# Substitutions in a minibinder against a tail fiber protein

The binder covers a patch of strands and loops on a tail fiber protein. The strands offer backbone for hydrogen bonding and carry two lysines, while the loops present proline, glycine, serine and aspartate. All structures and effects of sequence changes described here are computed, not measured.

Target: MAQHSSLTGSDLHEPKGASTASSGEVYVADGAGSGSWQNPLGTVSNLNSYDLNGLIDDVSTTGSSVYFRVARNSVLTNVFLVLSGALSGSDSELSLYRDGILLGQSISLPVAGSGDGVKLTKNLSPTYTFTEGQVLKIETNGASTNAVKAFLTCKFTAG

Starting binder, 63 residues: SIKIKKFDKKKYDVIEFKFEDGEFTEEDEDYLYNVAEEIAGQPADNAMYNQKKGKIFVYFKRN

Predicted complex (target, then binder):
């Protein structure tokens, strides 16, 4: 919150410290009645994170997939998903591709513990850097049975 | 109360947490993910959270 500390001269309504702030800074409250002008990219959490959402219509169909065109230089850090039902047979596996190149981590979809509304979390280690315009593809190997949807949330951190 | 079960799958070691008396929270999800990694001594491959059955499964890839 900007503080209007005094009324002097011709600049009676300027926000606190604005005359010395660098271009593009925002005033960030400190929680103690004051604040400072800061670069939002490094200090205001979640401004650099975004999600791409998609759907694999049937994880039991070999090659069923979803594509995302990444619109900003960013890093894929996590893939979250929700299943629409119970899997059966063999576990399915989701492969990840960056511009058609298979990445070294996959997402197992185990039959055990599966069910409608079940959440799955894959935390990538290492993470994967995408440049603007590159395509993430996520594709099932179709090894499970039952037509089950995977509702995907791919978390990116922009650079 | 929470019961802990360990079992083998084809490619995976699995740690299962079963909540006998109720639902688990998002805090439980994060906490037990970390507990499972401590028990297994390695990073988890993935985790599944089944609120309807009161179960959390954490999967570890075999070397």
């Amino acid at each position: 919150m900007a503080q209007h500390s005094s009324l002097t001269g011709s600049d009676l309504h300027e926000p606190k410290g604005a005359s010395t702030a660098s271009s593009g800074e925002v005033y960030v409250a400190d929680g103690a009645g004051s604040g400072s002008w800061q670069n939002p990219l490094g200090t205001v959490s979640n401004l650099n994170s975004y999600d791409l959402n998609g759907l694999i219509d049937d994880v039991s169909t070999t090659g069923s997939s979803v594509y995302f065109r990444v619109a900003r230089n960013s890093v894929l850090t996590n893939v979250f998903l929700v299943l629409s039902g119970a899997l059966s047979g063999s576990d399915s596996e989701l492969s990840l591709y960056r511009d058609g190149i298979l990445l070294g981590q996959s997402i197992s979809l185990p039959v055990a513990g599966s069910g409608d509304g079940v959440k799955l979390t894959k935390n990538l280690s290492p993470t994967y850097t995408f440049t603007e315009g590159q395509v993430l593809k996520i594709e099932t190997n179709g090894a499970s049975t039952n037509a089950v949807k995977a509702f995907l949330t791919c978390k990116f951190t922009a650079g | 109360s929470i019961k802990i079960k360990k079992f083998d799958k084809k490619k995976y070691d699995v740690i299962e947490f079963k909540f006998e008396d109720g639902e688990f929270t998002e805090e439980d999800e994060d906490y037990l993910y970390n507990v499972a990694e401590e028990i297994a001594g390695q990073p988890a491959d993935n985790a599944m959270y089944n609120q309807k059955k009161g179960k959390i499964f954490v999967y570890f890839k075999r070397n």

Initially, the binder's third strand pairs through A47 and Y49 with target T121 and K119, and binder M48 rests against target P110, G113, S114, V118 and L120. Each trial modifies the reference, the best design so far.

## Trial 1: Y33→N

Y33→N, in the binder's helix, is computed to be unfavorable. Tyrosine only grazes target N123, and the shorter asparagine makes no lasting contact. Binder K9 gains a salt bridge to target D91, but binder Y12 and Y59 lose hydrogen bonds to target S108 and A112, suggesting a shift in how the binder sits.

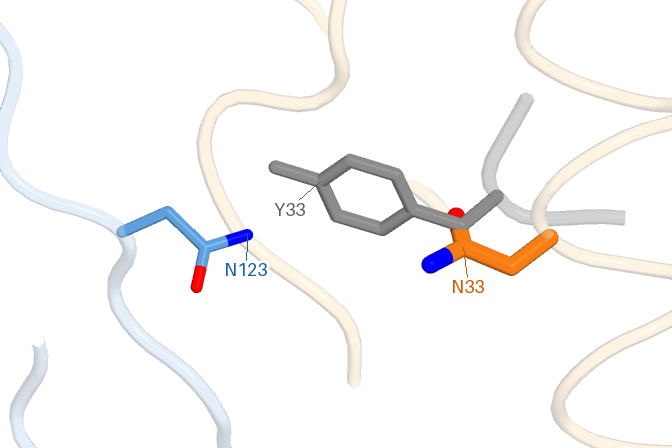
Y33→N beside target N123, with the old side chain gray, the new one orange and target residues blue. Throughout, dashed lines are the polar contacts of just the one model drawn; the description keeps to bonds found in a majority of the models.

## Trial 2: Y33→L

With Y33→L, the computed effect is strongly unfavorable. Leucine lacks tyrosine's ring and hydroxyl, and the binder can no longer be placed reliably. The faint original contact with target N123 does not explain so large a loss.

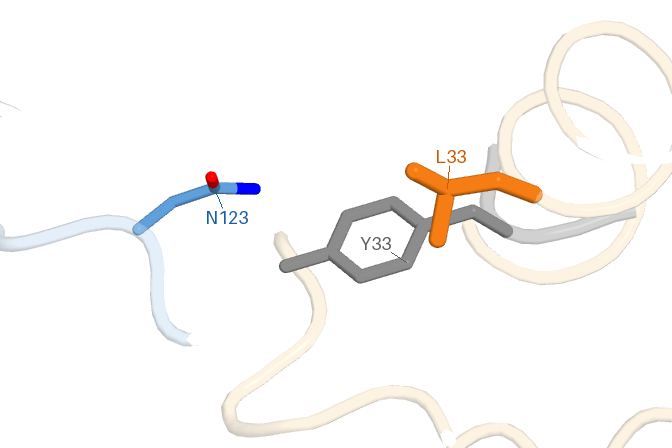
Y33→L with target N123.

## Trial 3: K9→R/Y49→Q

K9→R/Y49→Q is computed to be highly unfavorable, leaving the docking uncertain. K9, in the first strand, only brushes target A112, whereas Y49 both pairs with and lies against target K119. Glutamine removes an aromatic surface suited to lysine's hydrocarbon stem, a plausible cause, although arginine may contribute.

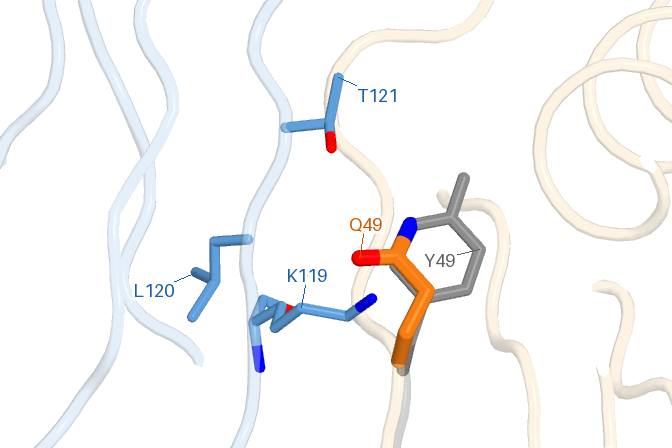
Y49→Q with target K119, L120 and T121.

## Trial 4: D8→K/E26→D

The computed effect of D8→K/E26→D is essentially neutral, so the reference stands. Position 8 in the first strand has no persistent target contact with either charge. In the helix, D26 forms a salt bridge to target K119 that E26 lacks here, perhaps adding little because binder E29 already engages that lysine.

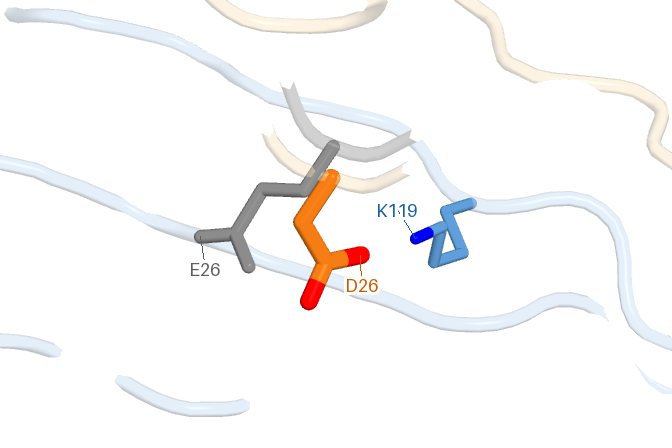
E26→D with target K119.

## Trial 5: A47→H

A47→H proves sharply unfavorable in the computation. Alanine pairs backbone to backbone with target T121, and with histidine no dependable complex emerges. A bulky ring may not fit where the two strands must approach closely.

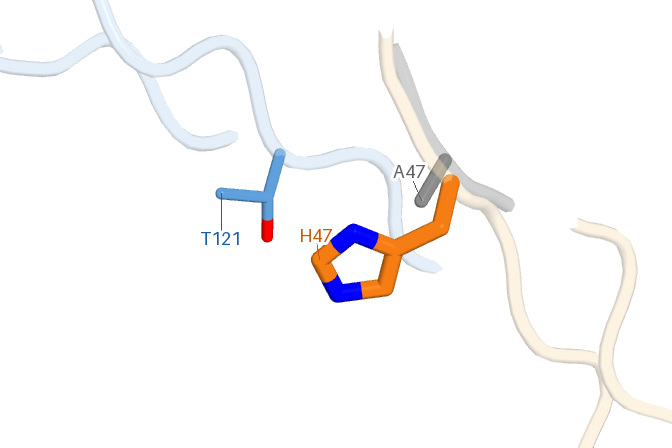
A47→H with target T121.

## Trial 6: N50→D

N50→D is computed to be favorable and becomes the reference. At this third-strand position, both side chains lie against target V118, but aspartate lacks the amide donor and loses the hydrogen bond to the backbone of target G113. These contacts do not account for the gain.

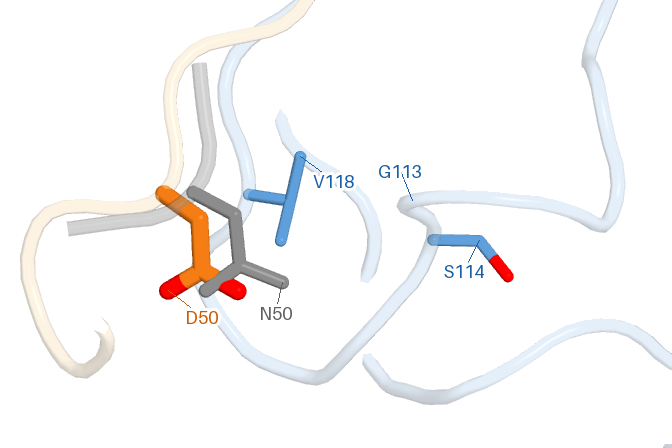
N50→D with target G113, S114 and V118.

## Trial 7: Y33→W/Y49→V

Together, Y33→W/Y49→V are computed to be very unfavorable, with no trustworthy binding arrangement. In the reference, Y33 now hydrogen-bonds to target N123 and Y49 lies along target K119. Tryptophan removes the hydroxyl at one site and valine the ring at the other, so either could be responsible.

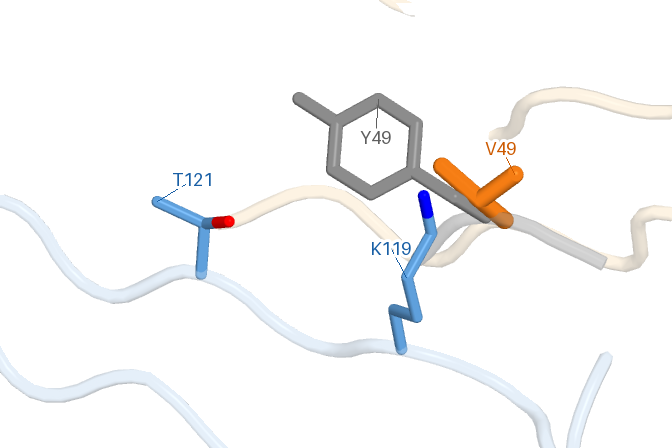
Y49→V with target K119 and T121.

## Trial 8: K10→G/A47→T

For K10→G/A47→T, the computed result is heavily unfavorable, and the binder's placement becomes unreliable. K10 has no stable target contact, though glycine could loosen its loop. Threonine adds a branched side chain where A47 pairs with target T121. This trial cannot separate the two effects.

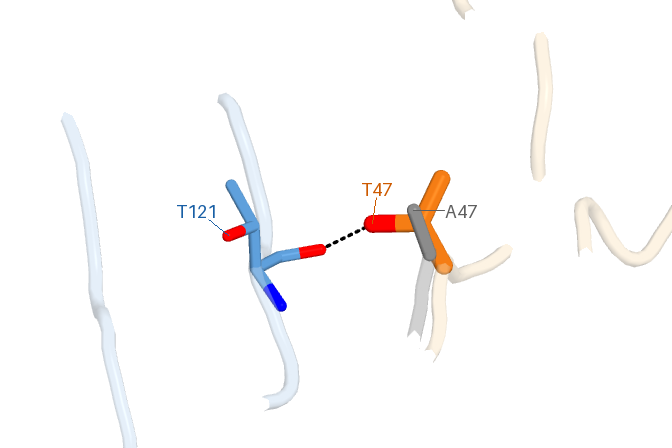
A47→T with target T121.

## Trial 9: Y49→H/Y59→H

Y49→H/Y59→H comes out as unfavorable in the computation. H49 retains both backbone pairing and side-chain contact with target K119. In the fourth strand, H59 still touches target P110 but loses tyrosine's hydrogen bond to the backbone of target A112. Binder N46 also loses its bond to target S108. The smaller rings seem to preserve the docking while supporting it less well.

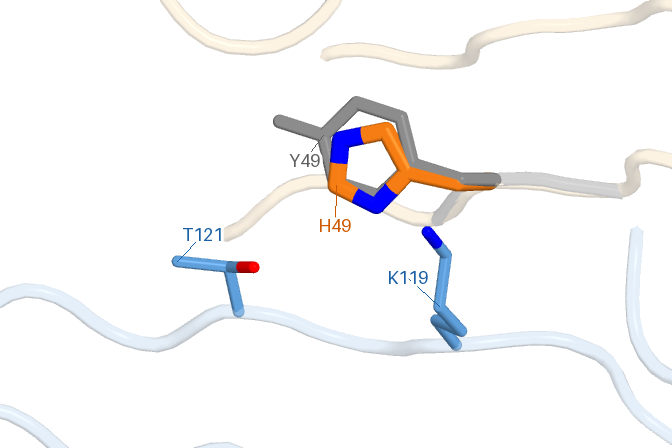
Y49→H with target K119 and T121.

## Trial 10: D45→E/Y49→W

D45→E/Y49→W is computed to be severely unfavorable and yields no convincing complex. D45, in the third strand, holds target K122 through a salt bridge and a backbone hydrogen bond, while Y49 lies on target K119. Keeping the charge and aromatic character is not enough, possibly because one or both larger side chains fit poorly.

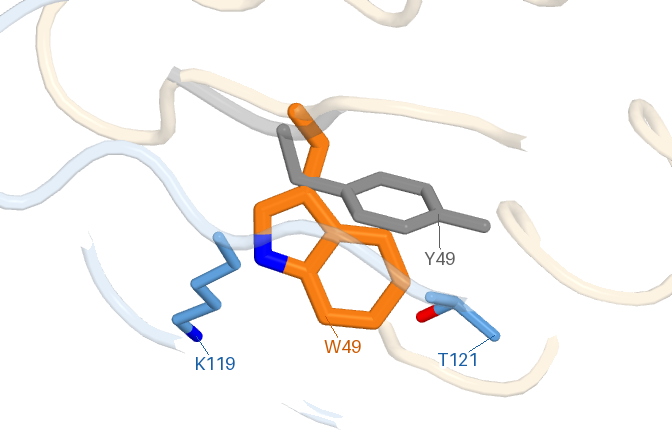
Y49→W with target K119 and T121.

## Trial 11: E29→R/N46→D

The pair E29→R/N46→D has a strongly unfavorable computed effect, and the docking is unresolved. Arginine puts a positive charge where E29 forms a salt bridge with target K119. Aspartate removes the amide with which N46 can donate to the backbone of target S108. Either change could disrupt the interface.

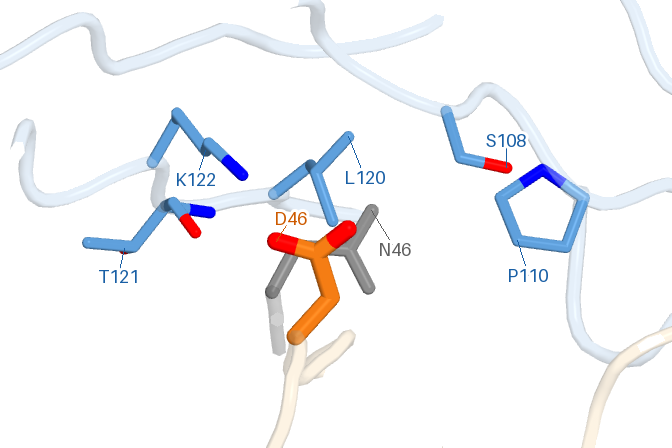
N46→D with target S108, P110, L120, T121 and K122.

## Trial 12: F24→H/N46→Q

F24→H/N46→Q is computed to be favorable, and both substitutions carry forward. Loop position 24 stays clear of the target. The longer Q46 keeps the hydrogen bond to the backbone of target S108 and adds close contact with S108 and K122, making it the likelier contributor, though it is not tested alone.

Elsewhere, binder K9, K11 and A44 gain polar contacts with target D91, S106 and N123, respectively. Binder D45 loses its backbone bond with target K122, K52 its salt bridge to target D116, and Y59 its bond to target A112.

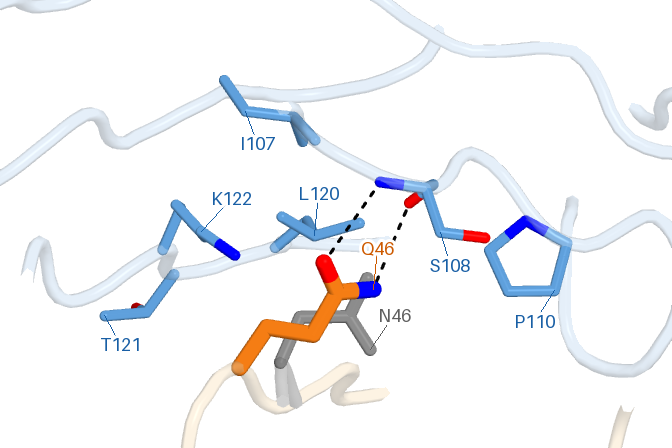
N46→Q with target I107, S108, P110, L120, T121 and K122.

## Trial 13: A47→T

On its own, A47→T is computed to be unfavorable. Pairing with target T121 survives and binder K52 regains target D116, but binder E29 loses its salt bridge to target K119 and Q46 no longer nestles against target S108. As with histidine, extra bulk here may disturb the fit along the strand.

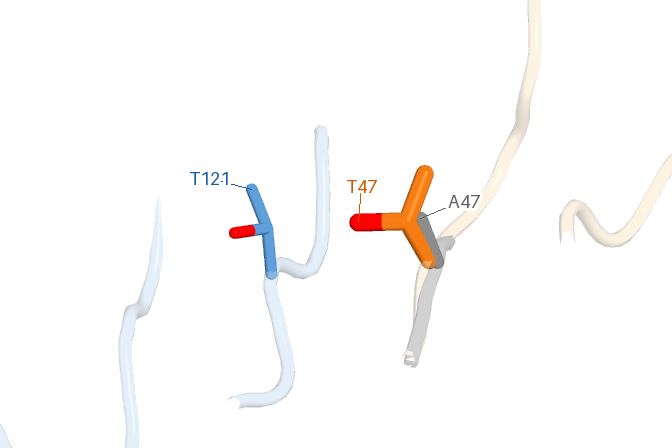
A47→T with target T121.

## Trial 14: K9→H

The computed effect of K9→H is favorable, giving a new reference. Histidine replaces lysine's salt bridge to target D91 with a hydrogen bond, and binder K10 now lies against D91 and bridges to it. Binder K52 recovers target D116, while K11 loses its bond to target S106. The compact histidine may let two binder residues share one aspartate.

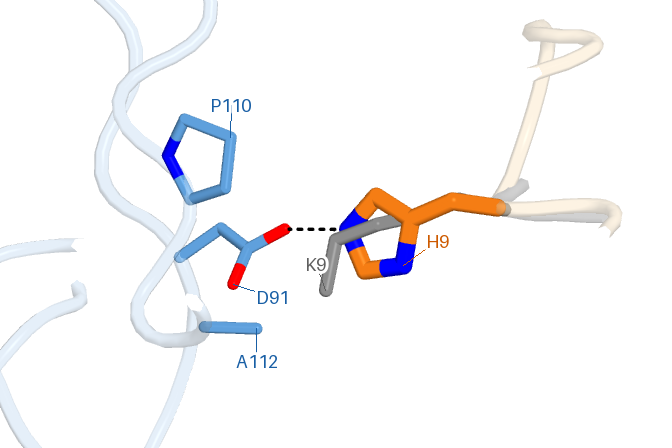
K9→H with target D91, P110 and A112.

## Trial 15: H9→K/Q51→E

H9→K/Q51→E is computed to be unfavorable. K9 bridges to target D91 and touches target P110, and in a loop E51 bridges to target K119, which Q51 only skims. However, binder K10 loses D91 and K52 loses target D116. Undoing the previous substitution could explain the decline, leaving the effect of E51 unclear.

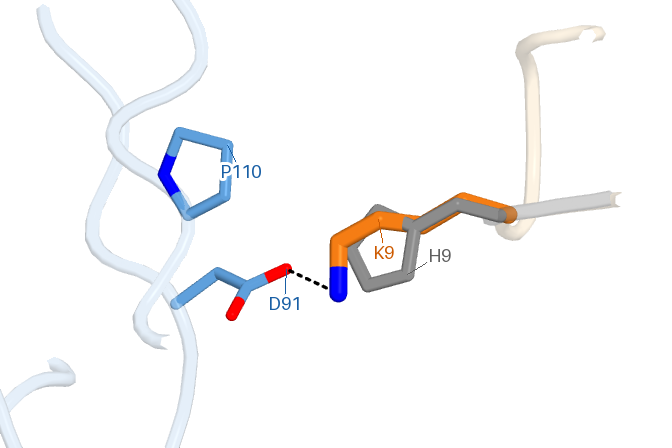
H9→K with target D91 and P110.

## Trial 16: D50→N/K55→L

In combination, D50→N/K55→L is computed to be favorable and is kept. N50 restores the hydrogen bond to the backbone of target G113 and still touches target V118. In the fourth strand, L55 just reaches G113, where K55 has no regular contact. Binder K61 sheds a like-charge encounter with target K122 and bonds to the backbone of target S125. Since aspartate is favored in trial 6, the gain may come from leucine or the altered background.

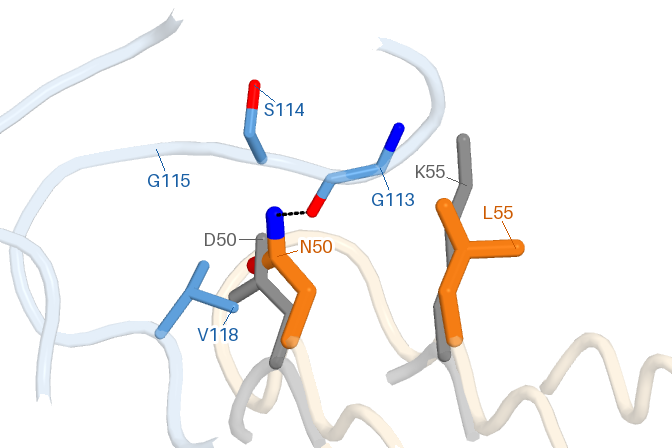
D50→N/K55→L with target G113, S114, G115 and V118.

## Trial 17: Q42→R

Q42→R makes no appreciable computed difference and is not kept. Neither side chain at this loop position maintains contact with the target, which probably explains why the added charge matters little.

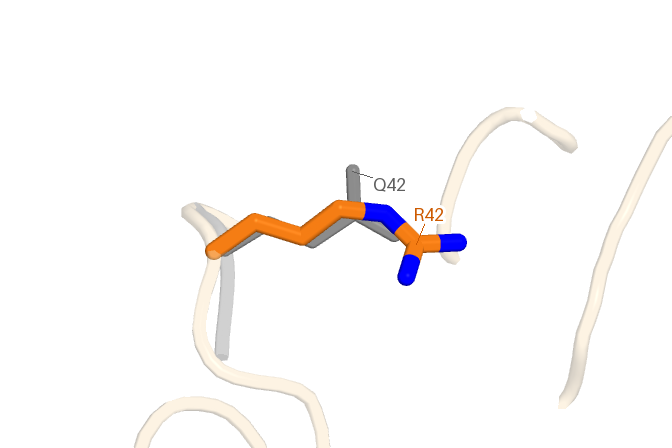
Q42→R, with no target residue near enough to be drawn.

## The resulting design

The best design comes from trial 16 and carries K9→H/F24→H/N46→Q/K55→L, with position 50 back at asparagine. Its interface is confidently predicted and computed to be far more favorable than the starting one.

Final binder: SIKIKKFDHKKYDVIEFKFEDGEHTEEDEDYLYNVAEEIAGQPADQAMYNQKKGLIFVYFKRN

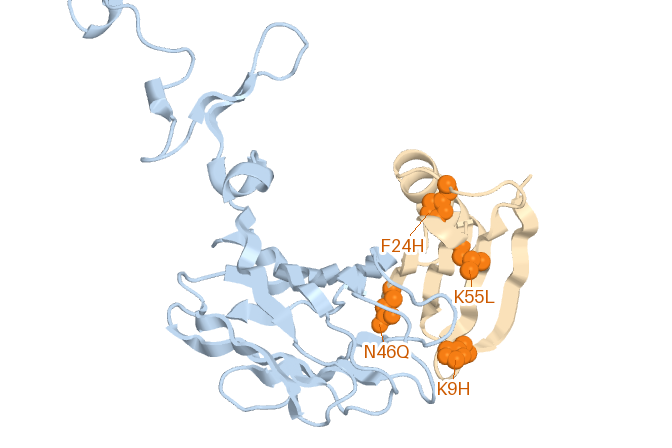
The whole final complex, with the target pale blue, the binder pale orange and side chains that differ from the start as orange spheres.

## What the predictions favor

The predictions favor a binder strand paired along target K119 to N123. On that strand, they support an acid at 45 for target K122, a long amide at 46 for target S108, a small alanine at 47 and tyrosine at 49 against target K119. Binder M48 supplies hydrophobic contact with target P110, V118 and L120, though it is never varied. Position 50 accepts asparagine or aspartate.

Around the strand, the modelled interface uses complementary charges: binder E26 and E29 meet target K119, K11 meets target E93, and K52 meets target D116. Histidine is preferred to lysine at binder position 9, beside target D91. Binder Y33 reaches target N123, while F57 and Y59 cover target G113 and P110.

The clearest changes to avoid are enlarging A47 and replacing Y33. Every replacement of Y49 is also computed to be unfavorable, as is reversing the charge at 29, though each comes with a second substitution. An added salt bridge does not by itself ensure better predicted binding.